Engineer: The target is the antitoxin and DNA-binding regulator of an actinomycete YhaV-PrlF toxin-antitoxin module: MTFRAVLQLDGATATGIVVPPEVVEALGGGGRIPVRATVAGVEYPSTIAMRAGQAKLPVSADIRTRAGIAAGDDVEVDLVRDDQPRTVEVPEDLAAALAAVPGSRERFDALSVSNRKRHVLAVEGAKAAETRARRVAKVLEELAG

The starting design is an 87-residue minibinder: SEEQKEEEELIKLAEKVLEEFAEKHKEELKGLPKEEAEEKFVEIWQKYVKKKFSPEEREKLGKALNLYIYEKEPDNLFEAYLSIANR

Predicted complex (target, then binder):
């Protein structure tokens, strides 16, 4: 579902995009809509939430910086409903590796949902077993860090 | 595959732009506390890319940076910059 919108300032440092009601309806509606968002060419996972009667998509400072956009800019937005589980499922090999290193599972669980999902997707996205093993090791290194 | 070659080219583009940015601007960020350096990095980066690249080129760059971050796994764009600037 593609539309254009103005990136709006939401307080001192936060920005977001008001999602048109027709787009919200096309995504299946609801109070919270998990999505895969593409904003000005940059794809990221996010959640549309109702704020003051408007559906808003957050756009973090990091995403703005990658995309080269700022509050007030008119941007192209594409949204696809992402019906992934609410919790981040940790694959068995990563779970085993985290369990094998004292304190690592606790450090992993202390990460934000998005950072946990980033690690899981990197591991699951590996096609070669060698690459997958390397990415699991990298998660452990980053947590020890 | 053809898709893999295209992704490799975009990753190289992202790295090249980060290297060029670091060469030109790293002295302005050096010696600052990390939080202050990150805020200043965002400001300088935004001006740099808007001055240097057309809207279409910035969209391609955004895709390239996203792939670079996915592949190299810095925590964010600022950390990607730090990795290159500290070489």
């Amino acid at each position: 579902m593609t539309f254009r919108a103005v990136l709006q300032l939401d307080g001192a440092t936060a920005t977001g995009i008001v999602v048109p009601p027709e787009v919200v309806e096309a995504l299946g509606g609801g109070g919270r809509i998990p999505v895969r968002a593409t904003v000005a060419g940059v794809e990221y996972p996010s959640t549309i939430a109702m704020r003051a009667g408007q559906a808003k998509l957050p756009v973090s400072a990091d995403i703005r910086t990658r995309a080269g956009i700022a509050a007030g800019d008119d941007v192209e937005v594409d949204l696809v409903r992402d019906d992934q589980p609410r919790t981040v499922e940790v694959p068995e090999d990563l779970a085993a590796a985290l369990a094998a290193v004292p304190g690592s599972r606790e450090r992993f669980d202390a990460l934000s949902v998005s950072n946990r999902k980033r690690h899981v997707l990197a591991v699951e996205g590996a096609k070669a077993a060698e690459t997958r093993a390397r990415r699991v090791a990298k998660v452990l290194e980053e947590l020890a860090g | 595959s053809e898709e893999q070659k295209e992704e490799e080219e975009l990753i190289k583009l992202a790295e090249k732009v980060l290297e060029e940015f670091a060469e030109k601007h790293k002295e302005e960020l050096k010696g600052l506390p990390k939080e202050e350096a990150e805020e200043k990095f965002v400001e300088i980066w935004q001006k740099y890319v808007k001055k240097k690249f057309s809207p279409e080129e910035r969209e391609k760059l955004g895709k390239a940076l996203n792939l670079y971050i996915y592949e190299k796994e810095p925590d964010n764009l600022f950390e990607a910059y730090l990795s290159i600037a500290n070489r």

Where do they meet?

Analyst: The binder's second, third and fourth helices gather around the target's D62 to I69, a helical stretch running into a loop. They also reach the target's A40, G41, E43 and D73. All structures and binding outcomes here are computed, not measured.

Engineer: Each candidate changes the incumbent, the best binder so far. What does F41Y/N66S do?

Analyst: F41, in helix 2, only grazes the target's T65. N66, in helix 3, hydrogen-bonds to the target's R66 and E43 backbone. The pair is predicted to impair binding. No reliable pose emerges. Serine may be too short for those bonds, though the tyrosine could also be responsible.

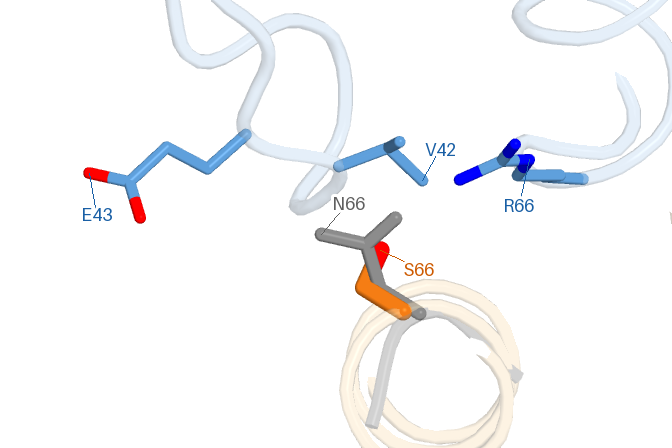
N66S is overlaid on the incumbent's pose near target V42, E43 and R66, with the old side chain gray, the new one orange and target residues blue. Dashes in these pictures mark polar contacts in a single prediction; the text counts only contacts that most of the models share.

Engineer: And E73D/D75W?

Analyst: Both sit in the binder's loop after helix 3, without steady target contacts. Predicted affinity falls. The complex is uncertain, and the starting contacts do not explain the loss.

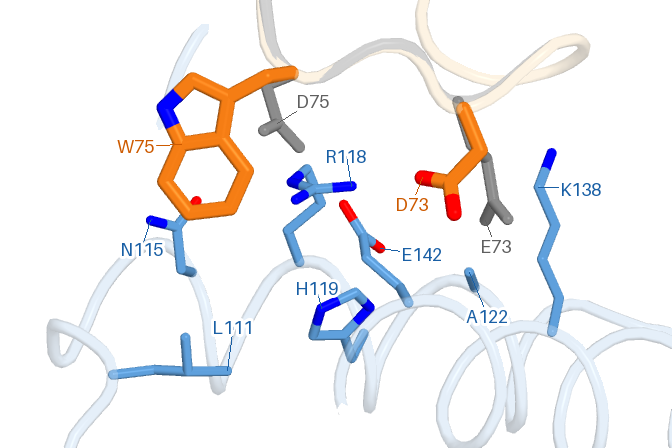
E73D/D75W is overlaid near target L111, N115, R118, H119, A122, K138 and E142.

Engineer: What about L65Q?

Analyst: L65, in helix 3, rests against the target's R66. The change is disfavored by the calculation, and the binder cannot be placed confidently. Arginine has a nonpolar stem beneath its charged tip, which leucine probably suits better than a polar amide does.

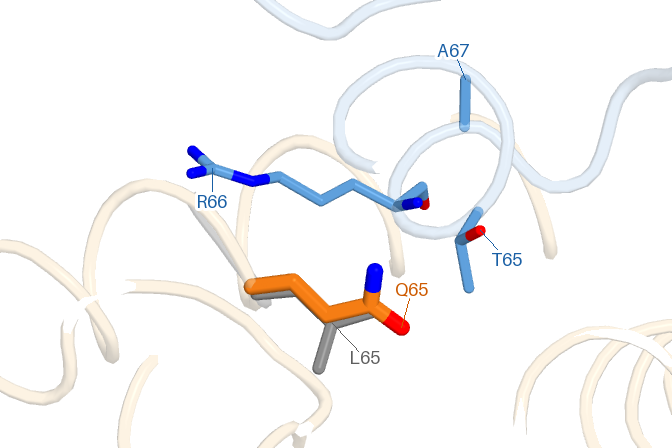
L65Q is overlaid beside target T65, R66 and A67.

Engineer: How does K50Y fare?

Analyst: K50, in helix 2, forms a salt bridge with the target's D73. Predicted binding is weaker with tyrosine. Its contacts are unresolved, but losing the positive partner for that aspartate is a likely cause.

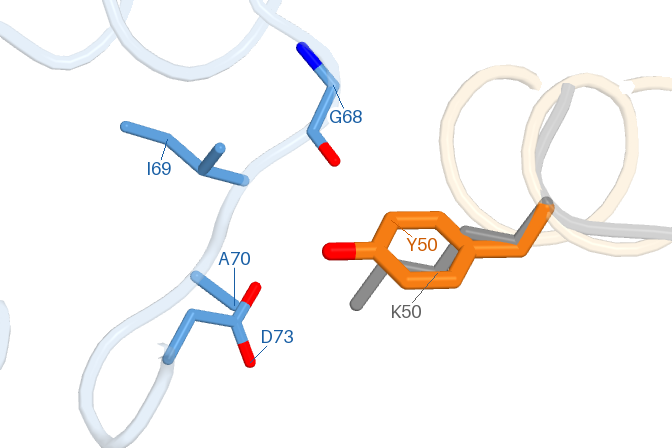
K50Y is overlaid near target G68, I69, A70 and D73.

Engineer: Suppose the change is N66E.

Analyst: That replaces the amide bonded to the target's R66 and E43 backbone. It is predicted to be deleterious, with no dependable pose. An acid might seem a good match for arginine, but glutamate is longer and cannot donate a hydrogen bond, which the backbone contact may require.

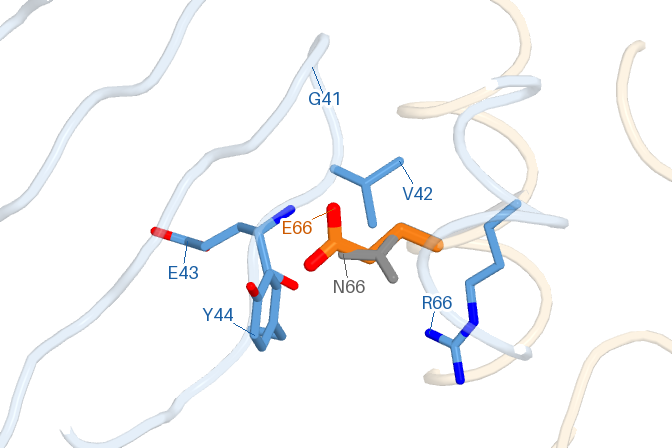
N66E is overlaid among target G41, V42, E43, Y44 and R66.

Engineer: What happens with N76H/L77I?

Analyst: The binder's loop residue N76 lies against the target's D62. L77, in helix 4, bonds to that aspartate through its backbone and touches the target's T65 and R66. Predicted affinity drops, and the arrangement becomes uncertain. A bulkier ring or a side chain branched nearer the backbone may fit poorly, but the effects cannot be separated.

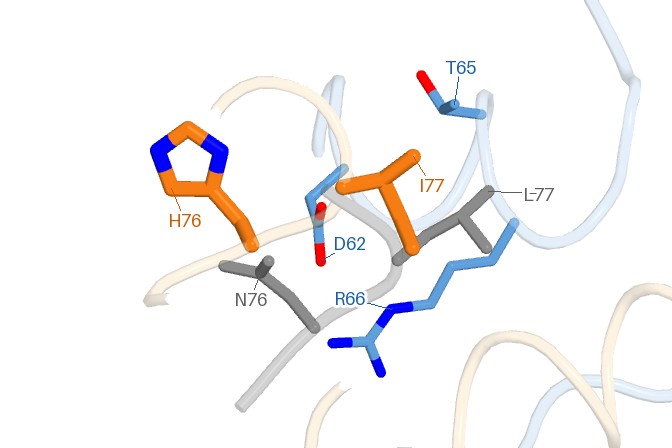
N76H/L77I appears with target D62, T65 and R66.

Engineer: And E59V?

Analyst: E59, in helix 3, contacts the target's A40 and G41, close to the like-charged target E76. Valine is predicted to impair binding and yields no trustworthy pose. Any relief from repulsion may be outweighed by its shorter reach or poorer fit in a helix.

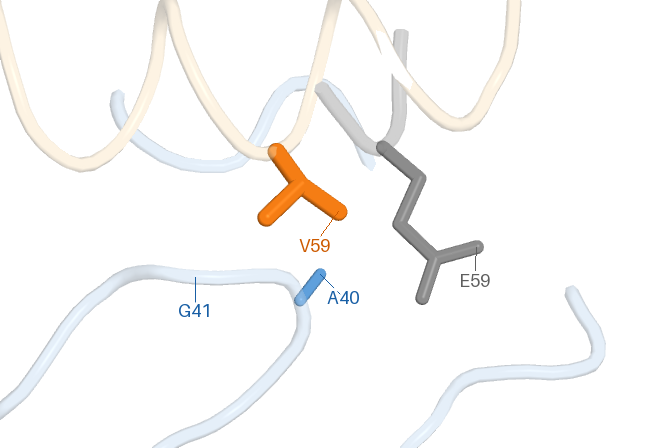
E59V is shown beside target A40 and G41.

Engineer: How about Q46K/K50F?

Analyst: Q46, in helix 2, hydrogen-bonds to the target's backbone at R64 and I69 and leans on its G68, while K50 pairs with the target's D73. The calculation disfavors this candidate, leaving its contacts unclear. Losing the salt bridge could explain it, as with K50Y, so the effect of lysine at 46 remains open.

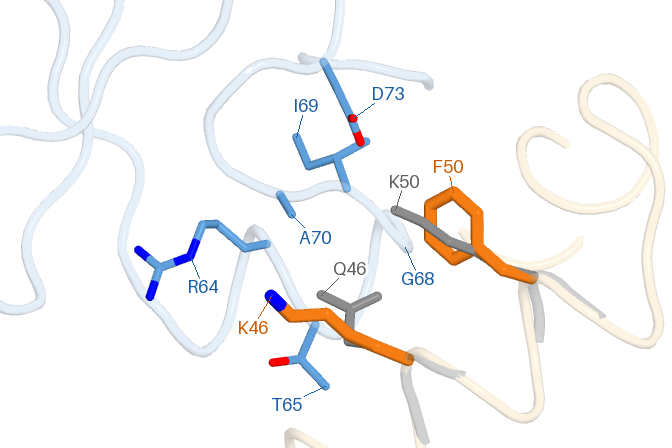
Q46K/K50F is overlaid near target R64, T65, G68, I69, A70 and D73.

Engineer: What does W45T do?

Analyst: W45, in helix 2, covers the target's T65 and hydrogen-bonds to its backbone. Predicted binding weakens, and no convincing complex forms. Threonine probably lacks the reach to replace either the indole's broad surface or its NH donor.

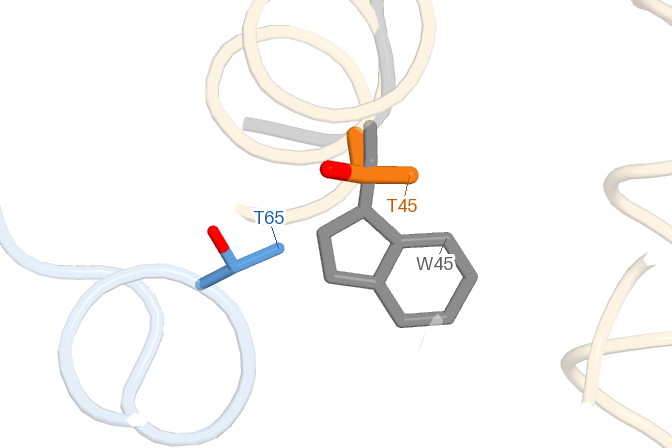
W45T is overlaid next to target T65.

Engineer: And N66D?

Analyst: Again the starting point is the asparagine linking the target's R66 and E43 backbone. Aspartate is predicted to be deleterious, with the pose unresolved. Since it nearly matches asparagine in size, the neutral amide and its donor group seem to matter, consistent with the serine and glutamate candidates.

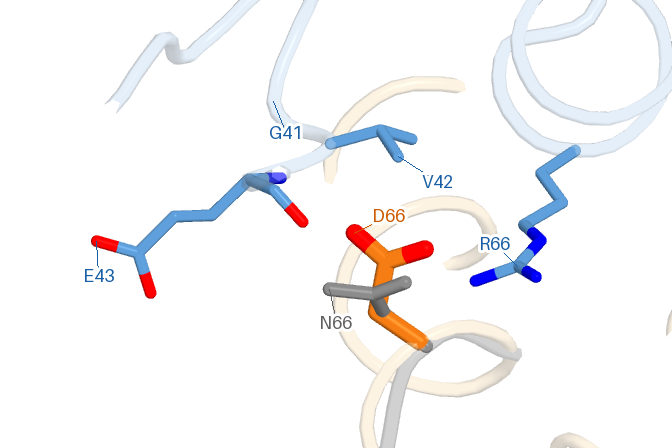
N66D is overlaid near target G41, V42, E43 and R66.

Engineer: What comes of Q46E/K72F?

Analyst: Q46 bonds to the target's R64 and I69 backbone, whereas K72, in helix 3, has no lasting target contact. Predicted affinity falls, and the placement is unreliable. A carboxylate facing backbone carbonyls could be costly, though the phenylalanine may contribute.

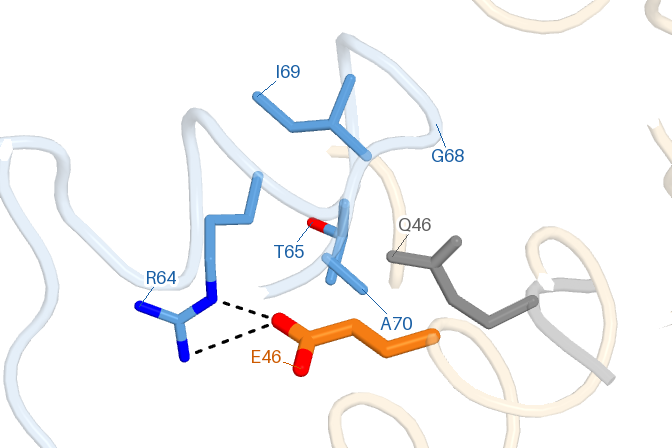
Q46E appears with target R64, T65, G68, I69 and A70.

Engineer: What about Q46M?

Analyst: This replaces the same glutamine, with its backbone bonds and its contact with the target's G68. It is predicted to improve binding and becomes the incumbent. Methionine gives up the hydrogen bonds and nestles against the target's T65, G68 and I69. Flexible nonpolar packing may be worth more here than polar bonds that must compete with water.

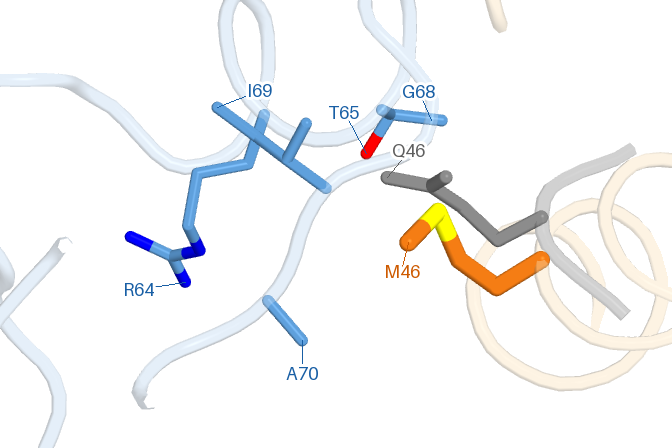
Q46M is shown among target R64, T65, G68, I69 and A70.

Engineer: With M46 in place, how does Y70E/E71F fare?

Analyst: Neither of these helix 3 residues touches the target consistently. Predicted binding is far weaker. No credible pose results, and the contacts offer no explanation for so large a loss.

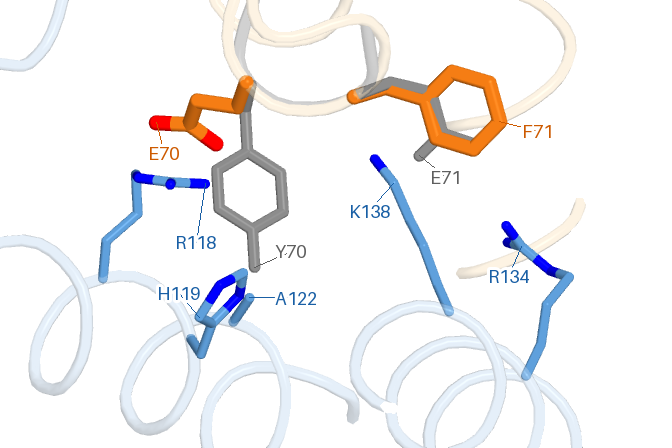
Y70E/E71F is overlaid near target R118, H119, A122, R134 and K138.

Engineer: And N76S?

Analyst: In this incumbent, N76 only brushes the target's D62 and R66. Serine is disfavored by the calculation. It keeps a faint contact with D62, while the binder's E3 gains the target's A126 and T131, and its E7 forms a salt bridge with the target's R134. Those gains do not explain the result; perhaps asparagine better supports the loop's shape.

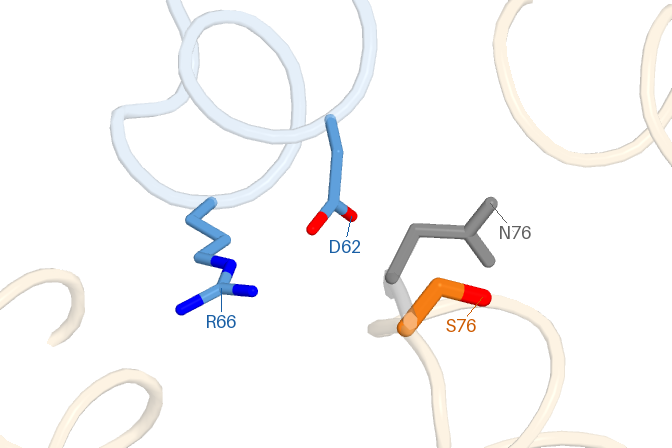
N76S appears beside target D62 and R66.

Engineer: What does I69T do?

Analyst: The binder's I69, in helix 3, presses against the target's R66. Predicted affinity falls sharply, and the binder has no clear placement. Threonine keeps the branching but is smaller and polar, suggesting that nonpolar cover for this arginine matters.

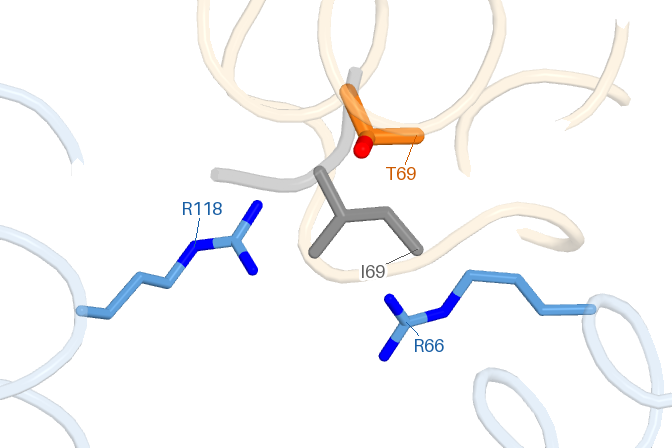
I69T is shown with target R66 and R118.

Engineer: How about E71D?

Analyst: The binder's E71 has no regular partner on the target. Shortening it is predicted to impair binding. Aspartate finds no partner either, but the pose shifts: binder N66 meets target V42, and binder Y70 bonds to the target's E43 backbone. Why this fares worse is not evident from the contacts.

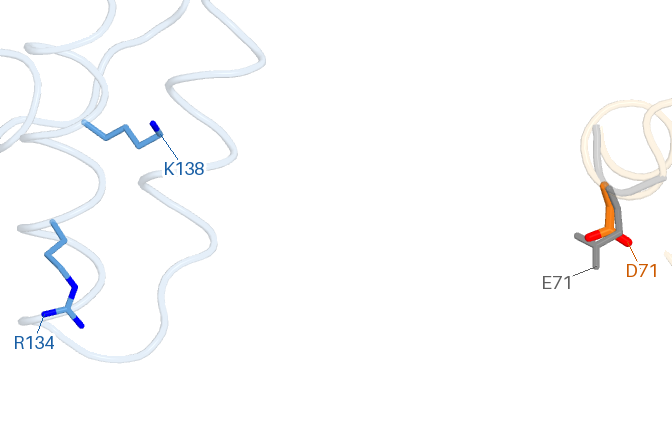
E71D appears with target R134 and K138.

Engineer: What happens with K50R/L77Q?

Analyst: K50 pairs with the target's D73, while L77 touches the target's T65 and R66 and bonds through its backbone to target D62. The combination is predicted to be beneficial, and both changes carry forward. R50 keeps the salt bridge and adds a hydrogen bond to the target's G68 backbone, whereas Q77 merely skims T65 and R66. Elsewhere, binder R58 contacts target G68 and bonds to its backbone, and binder E73 bonds to target T131. Arginine's broader donor group plausibly helps, but neither change is isolated.

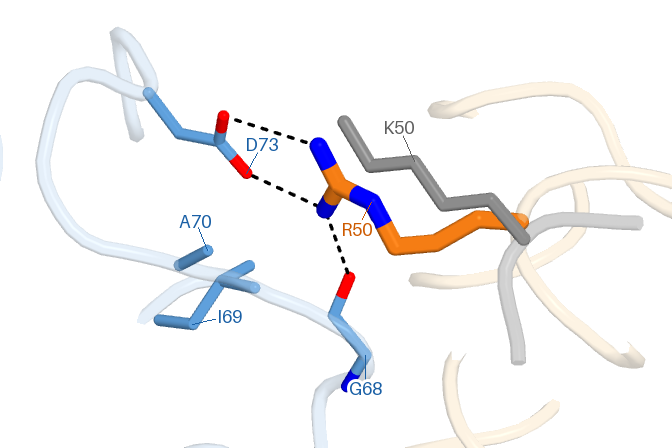
K50R is shown near target G68, I69, A70 and D73.

Engineer: And E71K/Q77L on that background?

Analyst: The binder's E71 now forms a salt bridge with the target's K127, and Q77 sits loosely by the target's T65 and R66. Predicted affinity rises, making this the incumbent. K71 hardly reaches K127, the restored leucine rests on T65, and binder L65 loses its contact with target R66. Renewed nonpolar packing may outweigh the lost salt bridge, although the lysine's own effect is unknown.

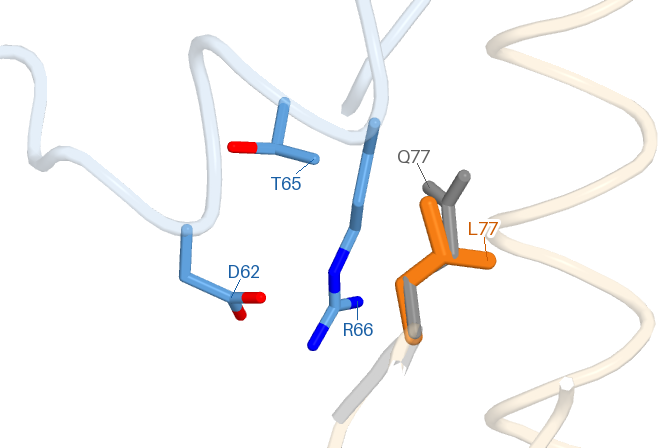
Q77L appears beside target D62, T65 and R66.

Engineer: What about K63N/E73Q?

Analyst: K63, in helix 3, just grazes the target's G41. The binder's E73 now lies against the target's A126, K127 and T131, with a salt bridge to K127 and hydrogen bonds to T131 and the K127 and A128 backbone. Predicted binding is much weaker, with no reliable pose. Neutralizing such a well-connected carboxylate is the likelier cause, though K63N may share in it.

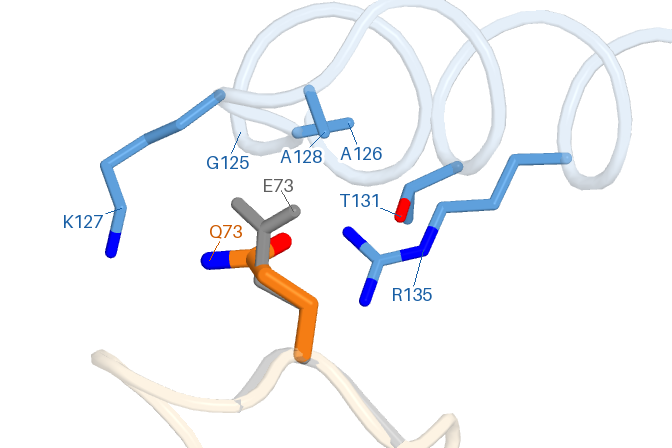
E73Q is overlaid near target G125, A126, K127, A128, T131 and R135.

Engineer: Which design stands best overall?

Analyst: The one carrying Q46M/K50R/E71K, with a confidently modelled interface and far stronger predicted binding than the start: SEEQKEEEELIKLAEKVLEEFAEKHKEELKGLPKEEAEEKFVEIWMKYVRKKFSPEEREKLGKALNLYIYKKEPDNLFEAYLSIANR

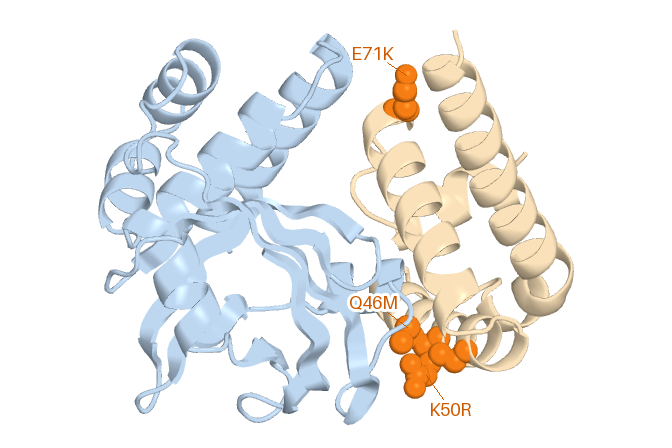
The whole final complex shows the target in pale blue and the binder in pale orange, with side chains that differ from the start as orange spheres.

Engineer: So what does this target want from a binder?

Analyst: The predictions favor nonpolar cover along the target's T65 to I69, supplied by the binder's M46, I69 and L77, with W45 bonding to the target's T65 backbone. Around that patch they favor a neutral amide at binder position 66, linking the target's R66 and E43 backbone, and a long positive side chain at 50, facing the target's D73. The binder's R50 and R58 also bond to the target's G68 backbone.

In the binder's loop they favor acids: E73 for the target's K127 and T131, and D75 for its R135 and K138, although both are varied only alongside another change.

The calculation disfavors acids at binder position 66, aromatics at 50, threonine at 45 or 69, glutamine at 65, valine at 59 and serine at 76. It also argues against treating positions without steady contacts as free to vary, since even E71D is predicted to weaken binding.